The target is a DUF3298 domain-containing protein from Jeotgalicoccus, possibly just one domain of it.

Target sequence: MIFANGDKVITYQDDASVIKNIKAQYDQEALKVNNPYIGEVAFTKNTVSFYYDPVEVMENENTIEPANYIISIVEPMLDSVSEGK

Starting antibody Fv: VH: EVQLVESGGGLVQPGGSLRLSCAASGFTISDSTMHWVRQAPGKGLEWVASIYDAYGYTYYADSVKGRFTISADTSKNTAYLQMNSLRAEDTAVYYCARETVVPGRSGDGSGGYWGQGTLVTVSS VL: DIQMTQSPSSLSASVGDRVTITCRASQSIYKLLAWYQQKPGKAPKLLIYSATSLQSGVPSRFSGSRSGTDFTLTISSLQPEDFATYYCQQGLSLPYTFGQGTKVEIK

Computed backbone of the complex, before any changes:
Amino acid sequence: MIFANGDKVITYQDDASVIKNIKAQYDQEALKVNNPYIGEVAFTKNTVSFYYDPVEVMENENTIEPANYIISIVEPMLDSVSEGK
Amino acid sequence: EVQLVESGGGLVQPGGSLRLSCAASGFTISDSTMHWVRQAPGKGLEWVASIYDAYGYTYYADSVKGRFTISADTSKNTAYLQMNSLRAEDTAVYYCARETVVPGRSGDGSGGYWGQGTLVTVSS
Amino acid sequence: DIQMTQSPSSLSASVGDRVTITCRASQSIYKLLAWYQQKPGKAPKLLIYSATSLQSGVPSRFSGSRSGTDFTLTISSLQPEDFATYYCQQGLSLPYTFGQGTKVEIK
């Protein structure tokens, strides 16, 4: 499940095993979160959270819903990890 | 409970002005994106304007740019649409809506709130 | 601008029929697609958000699906209260655009 967690964070929630796999790929730099709007990436047991700058998104990406833009970037990346397991 | 109530519609001559109001309850209007969407009689839905008041951003459809102004008053928890230089093609029911509903902003899937609409008729 | 091409523009169906309505986006919008139901004289009502997620309080006979830029709303067994006009909307970028609508009428 992916959602806007306030106005500066996109959170993906799943089973701990899925999150552990995502973290392993992130730590090995196999999961490349290389976007100028996304800063910190934080993990809990059941979540990964992407911190972003909503002002920079709205200034540059023709949107007033910056969370939607960030979801458009991270969801395909997370889908590829889930499919690959 | 989230609720949106529009008001201020009516009959106006071409070139005239109206101000629509969207009174919100159940959330703080400045913390959300707010939208005006209109529907001409027997026609589909057309996005008109949006505001993200906490960040000071406003956006307008090309068809209304320069004539309409969206604003918010946090003390009254109300969004407004000031409509100037009205034309016959602006005749529509005007809805206010909280957030575009894809996906929800709160993490509980609670986007997609619309008011009941207010009719604006622009006629000689 | 992202164009949403909705089809059909109208259809006639009987109670109990399976109804399928499609929207095609002119470019990728990922899952940022909503489906609305609108009855005469009423505001649109959200049915599906994020292409496939059922809004709270919406009957389970409604479902959404996505294949690339093609999105489908399905009503598995049409009920009398489902005769309405249906719209899709993209939420990726301004201007936030709607499909032209699909009127579902009683046969």
């Amino acid at each position: 499940m992916i959602f806007a967690n306030g106005d500066k964070v996109i959170t993906y929630q799943d089973d701990a095993s899925v999150i552990k796999n995502i973290k392993a790929q992130y730590d090995q730099e196999a999961l490349k979160v290389n976007n100028p709007y996304i800063g910190e990436v934080a993990f809990t047991k059941n979540t990964v959270s992407f911190y972003y700058d909503p002002v920079e998104v709205m200034e540059n990406e023709n949107t007033i819903e910056p969370a939607n833009y960030i979801i458009s970037i991270v969801e395909p990346m997370l889908d590829s990890v889930s499919e690959g397991k | 409970e989230v609720q949106l109530v529009e008001s201020g519609g009516g009959l106006v001559q071409p070139g005239g002005s109206l101000r629509l109001s969207c009174a919100a309850s159940g959330f703080t209007i400045s913390d959300s994106t707010m939208h005006w969407v209109r529907q001409a009689p027997g026609k589909g839905l057309e996005w008109v304007a949006s505001i993200y008041d906490a960040y000071g951003y406003t956006y307008y459809a090309d068809s209304v740019k320069g004539r309409f102004t969206i604003s918010a008053d946090t003390s009254k928890n109300t969004a407004y649409l000031q409509m100037n230089s009205l034309r016959a093609e602006d005749t529509a029911v005007y809805y206010c809506a909280r957030e575009t509903v894809v996906p929800g902003r709160s993490g509980d899937g609670s986007g997609g709130y619309w008011g009941q609409g207010t009719l604006v008729t622009v006629s000689s | 601008d992202i164009q949403m091409t909705q089809s059909p523009s109208s259809l006639s169906a009987s109670v109990g029929d399976r109804v399928t309505i499609t929207c095609r986006a002119s470019q990728s919008i990922y899952k940022l697609l909503a489906w609305y139901q609108q009855k005469p004289g009423k505001a649109p009502k959200l049915l599906i958000y994020s292409a496939t997620s059922l809004q709270s309080g919406v009957p389970s006979r409604f479902s959404g699906s996505r294949s690339g830029t093609d999105f489908t709303l399905t009503i598995s067994s049409l009920q009398p209260e489902d005769f309405a006009t249906y719209y899709c909307q993209q939420g990726l970028s301004l201007p936030y655009t709607f499909g032209q609508g699909t009127k579902v009428e009683i046969k």

The site runs from a helical stretch (P54 to E59), through a loop (N62 to E65), into another helical stretch (P66 to D79), with an N-terminal strand and loop (I2 to K8) alongside. Numbering is sequential along each chain. Antibody residues are labelled heavy or light, and unlabelled residues are the target's. All structures, and the effects of all sequence changes, are computed rather than measured. Each mutant is compared with the parent sequence, the best design up to that point.

Heavy T33A + heavy Y59V is computed to be favorable. In CDR-H1, the alanine gives up threonine's hydrogen bond to E65 and its contact with I64, while heavy H35 settles against E65. In CDR-H2, the valine still touches I64 but cannot make tyrosine's hydrogen bond to the M58 backbone. Smaller side chains may let the target loop seat better, though neither edit can be credited alone. Both enter the parent sequence.

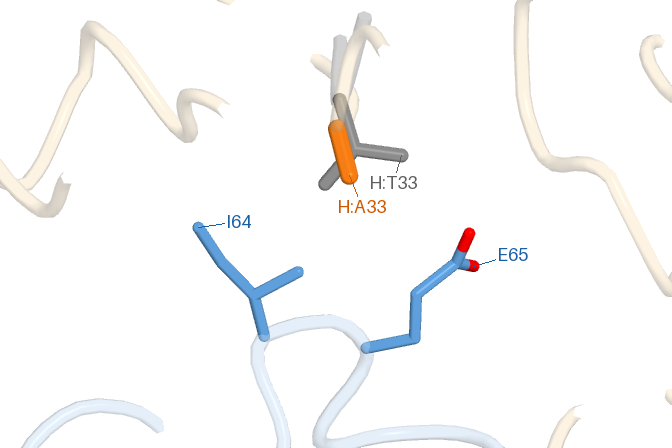
Heavy T33A beside I64 and E65, with the old side chain gray, the new one orange and target residues blue. The close-ups each come from a single predicted structure, whose polar contacts are dashed; the text follows the consensus of the predictions, so the two can differ.

Predicted affinity is lower for heavy Y55R + light Y30I. In CDR-H2, the arginine forms a salt bridge with D7, but leaves P54 and brings its charge close to the similarly charged K8. In CDR-L1, tyrosine lay along S72, E75 and P76 and hydrogen-bonded to E75, whereas isoleucine only grazes Y69 and S72. The new salt bridge apparently cannot make up for these losses.

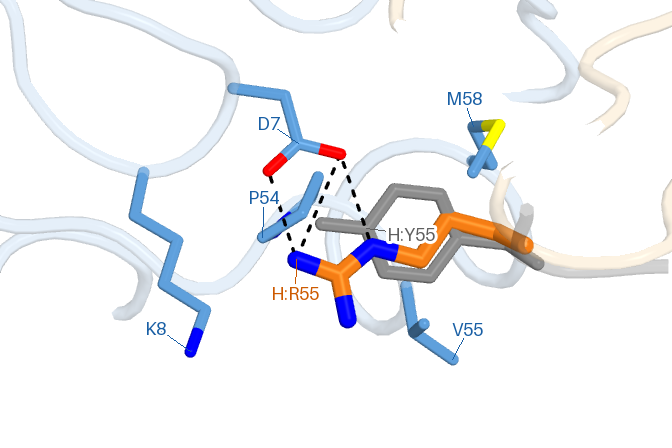
Heavy Y55R with D7, K8, P54, V55 and M58.

With heavy Y57F + light L92S, predicted affinity is higher. The CDR-H2 ring stays against V55, M58, E59 and I64 and sheds only its hydrogen bond to E59, so the hydroxyl seems dispensable on this largely nonpolar patch. Light 92, in CDR-L3, is peripheral with either side chain. Heavy A33 now reaches I64 and heavy Y55 reaches K8, while light K31 loses its salt bridge with E75. Both edits are carried forward.

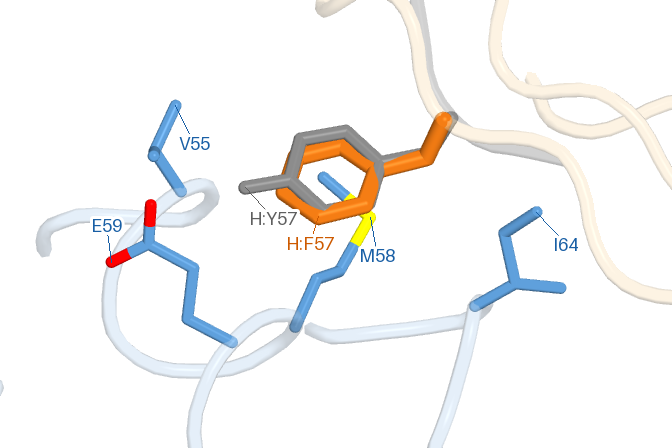
Heavy Y57F with V55, M58, E59 and I64.

Heavy A33L + light Y30N is computed to be strongly unfavorable. No reliable binding arrangement emerges, so the new contacts are unknown. Leucine might crowd I64 and E65 where alanine fits, and asparagine lacks the ring that covers S72, E75 and P76. Either edit could be responsible.

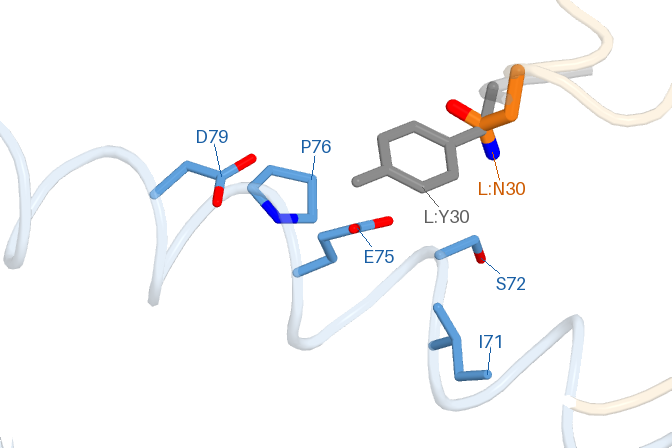
Light Y30N with I71, S72, E75, P76 and D79.

For heavy F57L + light Y96F, predicted affinity is much lower. The leucine keeps only M58 from the patch that phenylalanine covered. In CDR-L3, the ring at light 96 still meets I64 and E65, but without its hydroxyl the hydrogen bonds to T63 and the backbone of I64 and E65 disappear. Heavy A33 also loses touch with the loop. Both ring coverage and polar anchoring plausibly matter.

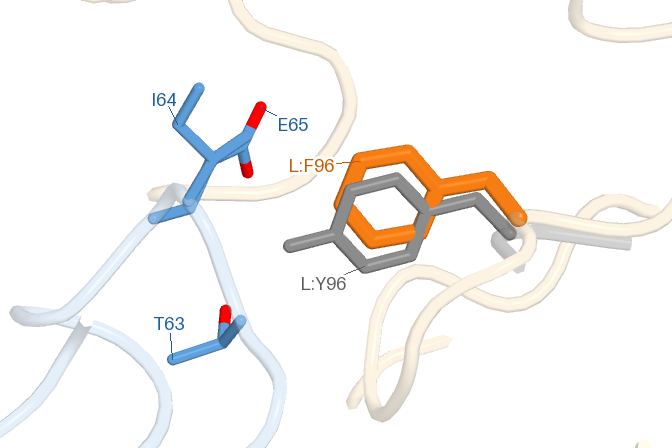
Light Y96F with T63, I64 and E65.

Heavy Y52R + light Y96R is also computed to be strongly unfavorable, and the complex cannot be modelled with confidence. In the parent sequence, heavy Y52 of CDR-H2 rests on M58, I64 and P66, and light Y96 holds the adjoining loop. Flexible, charged arginines are probably poor substitutes for rings around I64, even with the acidic E65 nearby.

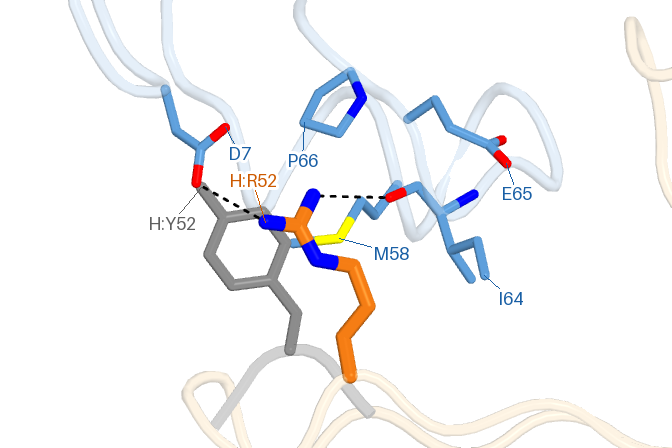
Heavy Y52R with D7, M58, I64, E65 and P66.

The mutant heavy Y52T + light S92A has lower predicted affinity. Threonine reaches I64 but leaves M58 and P66, and neighboring contacts from heavy A33 to I64 and heavy Y55 to K8 go too, although light K31 regains E75. Light 92 only brushes N62 and T63 before and after, making the missing ring the likelier cause.

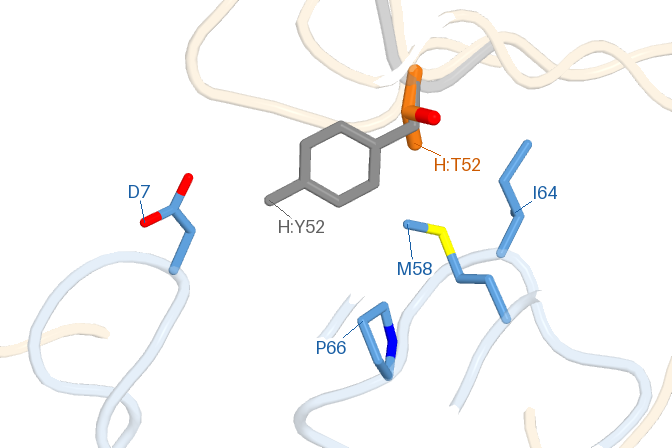
Heavy Y52T with D7, M58, I64 and P66.

Heavy R105Y leaves predicted affinity essentially unchanged. This CDR-H3 position trades contact with F3 for a backbone-to-backbone hydrogen bond with A4, which needs no particular side chain, and heavy A33 slips off I64. The edit is not kept.

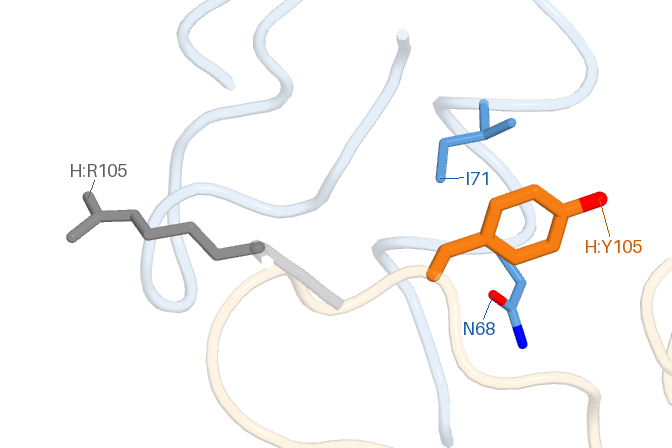
Heavy R105Y with N68 and I71, the old binder laid onto the new pose.

Heavy V102I + heavy G107T, both in CDR-H3, is computed to be about neutral. The longer isoleucine adds I71 to valine's contact with N68, and heavy T100 gains a hydrogen bond to E65. Heavy 107 has no stable contact in either form. The additions bring no clear benefit, and the parent sequence stands.

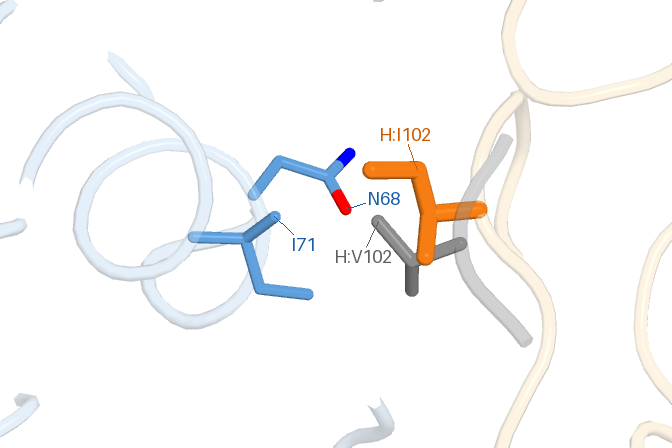
Heavy V102I with N68 and I71.

Predicted affinity is far lower with heavy A33V + heavy F57Y. The valine still touches I64 and E65, but the restored tyrosine leaves V55 and E59 as the antibody shifts on the target. CDR-H3 picks up contacts with A4, N68 and I71, while heavy H35 loses E65 and heavy S50 loses I64. Branching at heavy 33 may displace the loop. However, earlier designs held both contacts with threonine there and tyrosine at heavy 57, so the cause is uncertain.

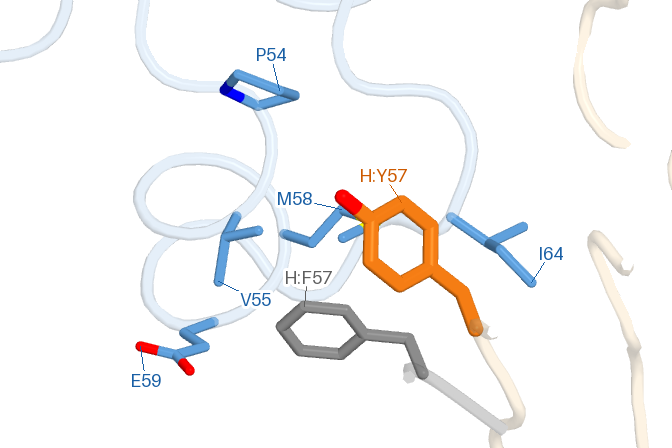
Heavy F57Y with P54, V55, M58, E59 and I64.

Heavy D31E + heavy Y52S is computed to be unfavorable. In CDR-H1, aspartate only skimmed D7, and glutamate finds no lasting partner. Serine, like threonine before it, keeps I64 but not M58 or P66, and heavy A33 and heavy H35 lose close contact with E65. Light K31 again pairs with E75 without rescuing the mutant. The pattern points to a need for a broad side chain at heavy 52.

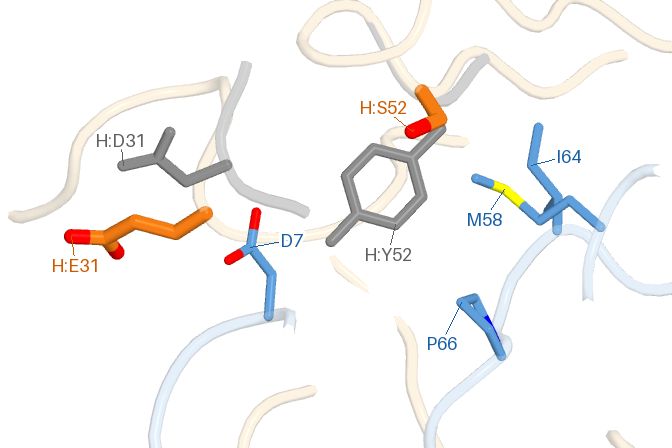
Heavy Y52S + heavy D31E with D7, M58, I64 and P66.

Heavy E99L gives higher predicted affinity. This CDR-H3 position hardly touches E65 with either side chain, so direct contact does not explain the gain. Removing a negative charge near E65 may relieve repulsion. Heavy T100 gains a hydrogen bond to E65 and light K31 recovers its salt bridge with E75, while heavy A33 loses E65. The edit joins the parent sequence.

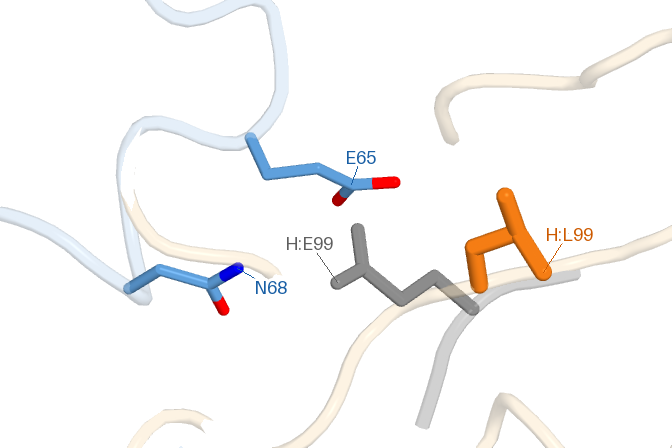
Heavy E99L with E65 and N68.

Heavy Y55N + light K31N is computed to be strongly unfavorable, yielding no trustworthy model of the complex. Heavy Y55 had hydrogen-bonded to D7 and spanned K8, P54, V55 and M58, a surface probably too wide for asparagine. The CDR-L1 edit removes the charge that pairs with E75. That salt bridge has been lost before in a favorable mutant, which casts more suspicion on the tyrosine's removal.

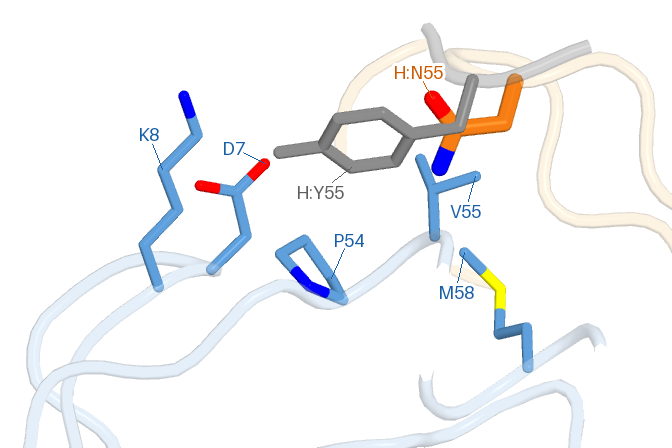
Heavy Y55N with D7, K8, P54, V55 and M58.

For heavy R105Y + light L32G, predicted affinity is lower. The tyrosine keeps F3 but loses the backbone hydrogen bond that arginine makes with A4 in this parent sequence. In CDR-L1, glycine gives up leucine's contact with N68, though light S93 gains a hydrogen bond to N62. Since heavy R105Y alone was neutral in an earlier background, the glycine is the likelier liability.

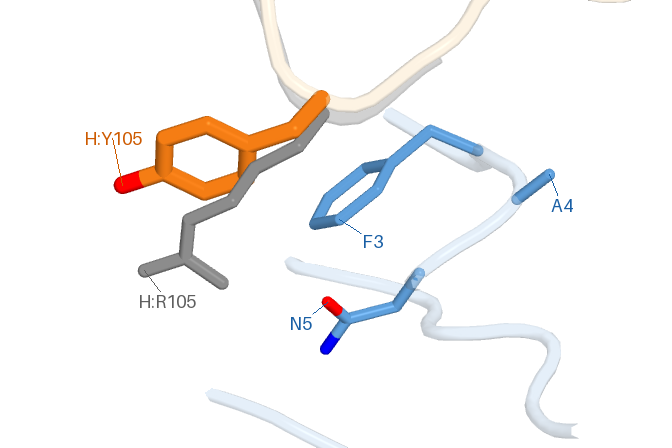
Heavy R105Y with F3, A4 and N5.

Light Y30D is computed to be unfavorable on its own. Aspartate keeps only S72, losing P76 and the contact and hydrogen bond with E75, and the salt bridge from light K31 to E75 breaks as well. A short acid probably both covers too little of the helix and repels E75.

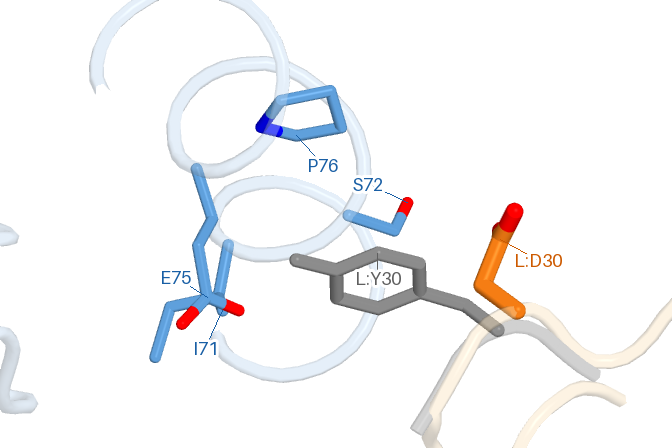
Light Y30D with I71, S72, E75 and P76.

Predicted affinity is lower with light L32F. The ring keeps N68 and adds I71 and S72, so the contacts alone do not explain the decline. Read alongside the glycine mutant, this suggests that a medium-sized side chain fits best against the helix.

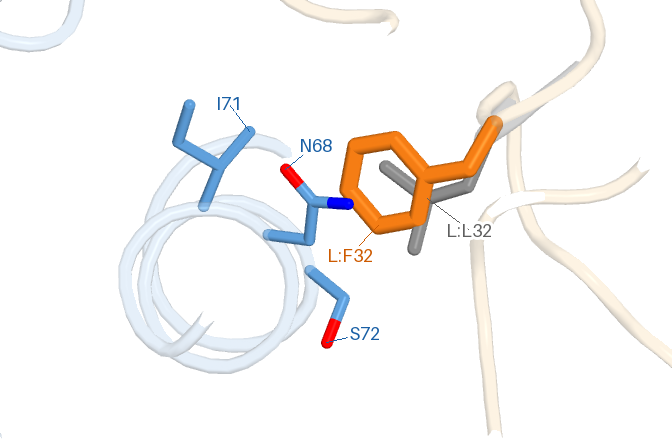
Light L32F with N68, I71 and S72.

Heavy A33W + heavy Y52A is computed to be unfavorable. Where heavy A33 touched only I64, tryptophan also reaches D7, M58, E65 and P66 and hydrogen-bonds to the I64 backbone. The new alanine at heavy 52 keeps M58 and I64 but loses P66, and heavy F57 loses I64. The indole seems to fill some of the space the tyrosine vacates, without matching the original arrangement.

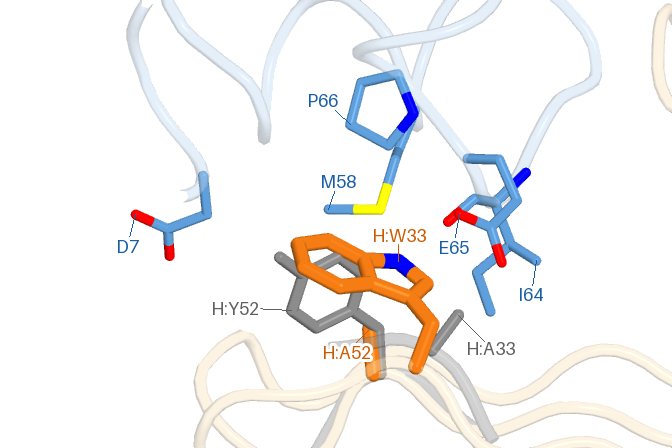
Heavy A33W + heavy Y52A with D7, M58, I64, E65 and P66.

The best design overall carries heavy T33A + heavy Y57F + heavy Y59V + heavy E99L + light L92S. Its interface is modelled with confidence, and its predicted affinity is far higher than that of the starting antibody.

Final sequence: VH: EVQLVESGGGLVQPGGSLRLSCAASGFTISDSAMHWVRQAPGKGLEWVASIYDAYGFTVYADSVKGRFTISADTSKNTAYLQMNSLRAEDTAVYYCARLTVVPGRSGDGSGGYWGQGTLVTVSS VL: DIQMTQSPSSLSASVGDRVTITCRASQSIYKLLAWYQQKPGKAPKLLIYSATSLQSGVPSRFSGSRSGTDFTLTISSLQPEDFATYYCQQGSSLPYTFGQGTKVEIK

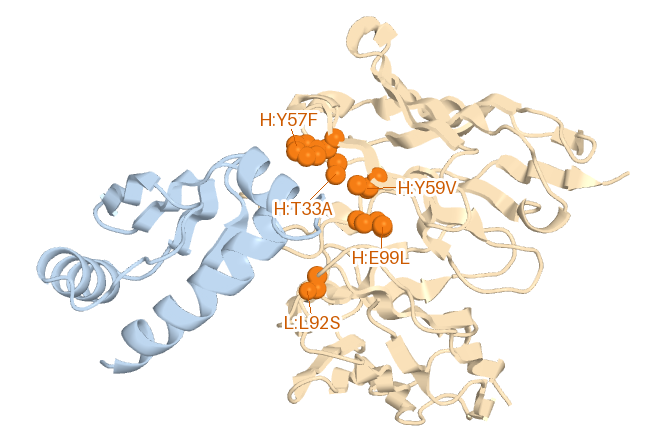
The whole final complex, with the target pale blue, the binder pale orange and side chains that differ from the start as orange spheres.

The predictions favor a binder that surrounds I64 and E65 and covers the neighboring helices with aromatic rings. On the nonpolar side, that means tyrosine at heavy 52 over M58, I64 and P66, tyrosine at heavy 55 bridging D7 and the V55 helix, and phenylalanine at heavy 57, with compact alanine and valine at heavy 33 and 59. Hydrogen bonds to the target loop come from light Y96, heavy H35, heavy T100 and the backbone of light L94, and uncharged leucine is preferred to glutamate at heavy 99. The other helix favors tyrosine at light 30 and leucine at light 32, with light K31 available to pair with E75. Heavy 105 appears more tolerant.

The predictions disfavor acidic residues near E65 or E75, small or charged replacements for the interface rings, removing the hydroxyl of light Y96, and enlarging heavy A33 or light L32. Much of this rests on paired edits; the preferences at heavy 99, light 30 and light 32 have the support of single edits. Extra contacts alone do not reliably raise predicted affinity.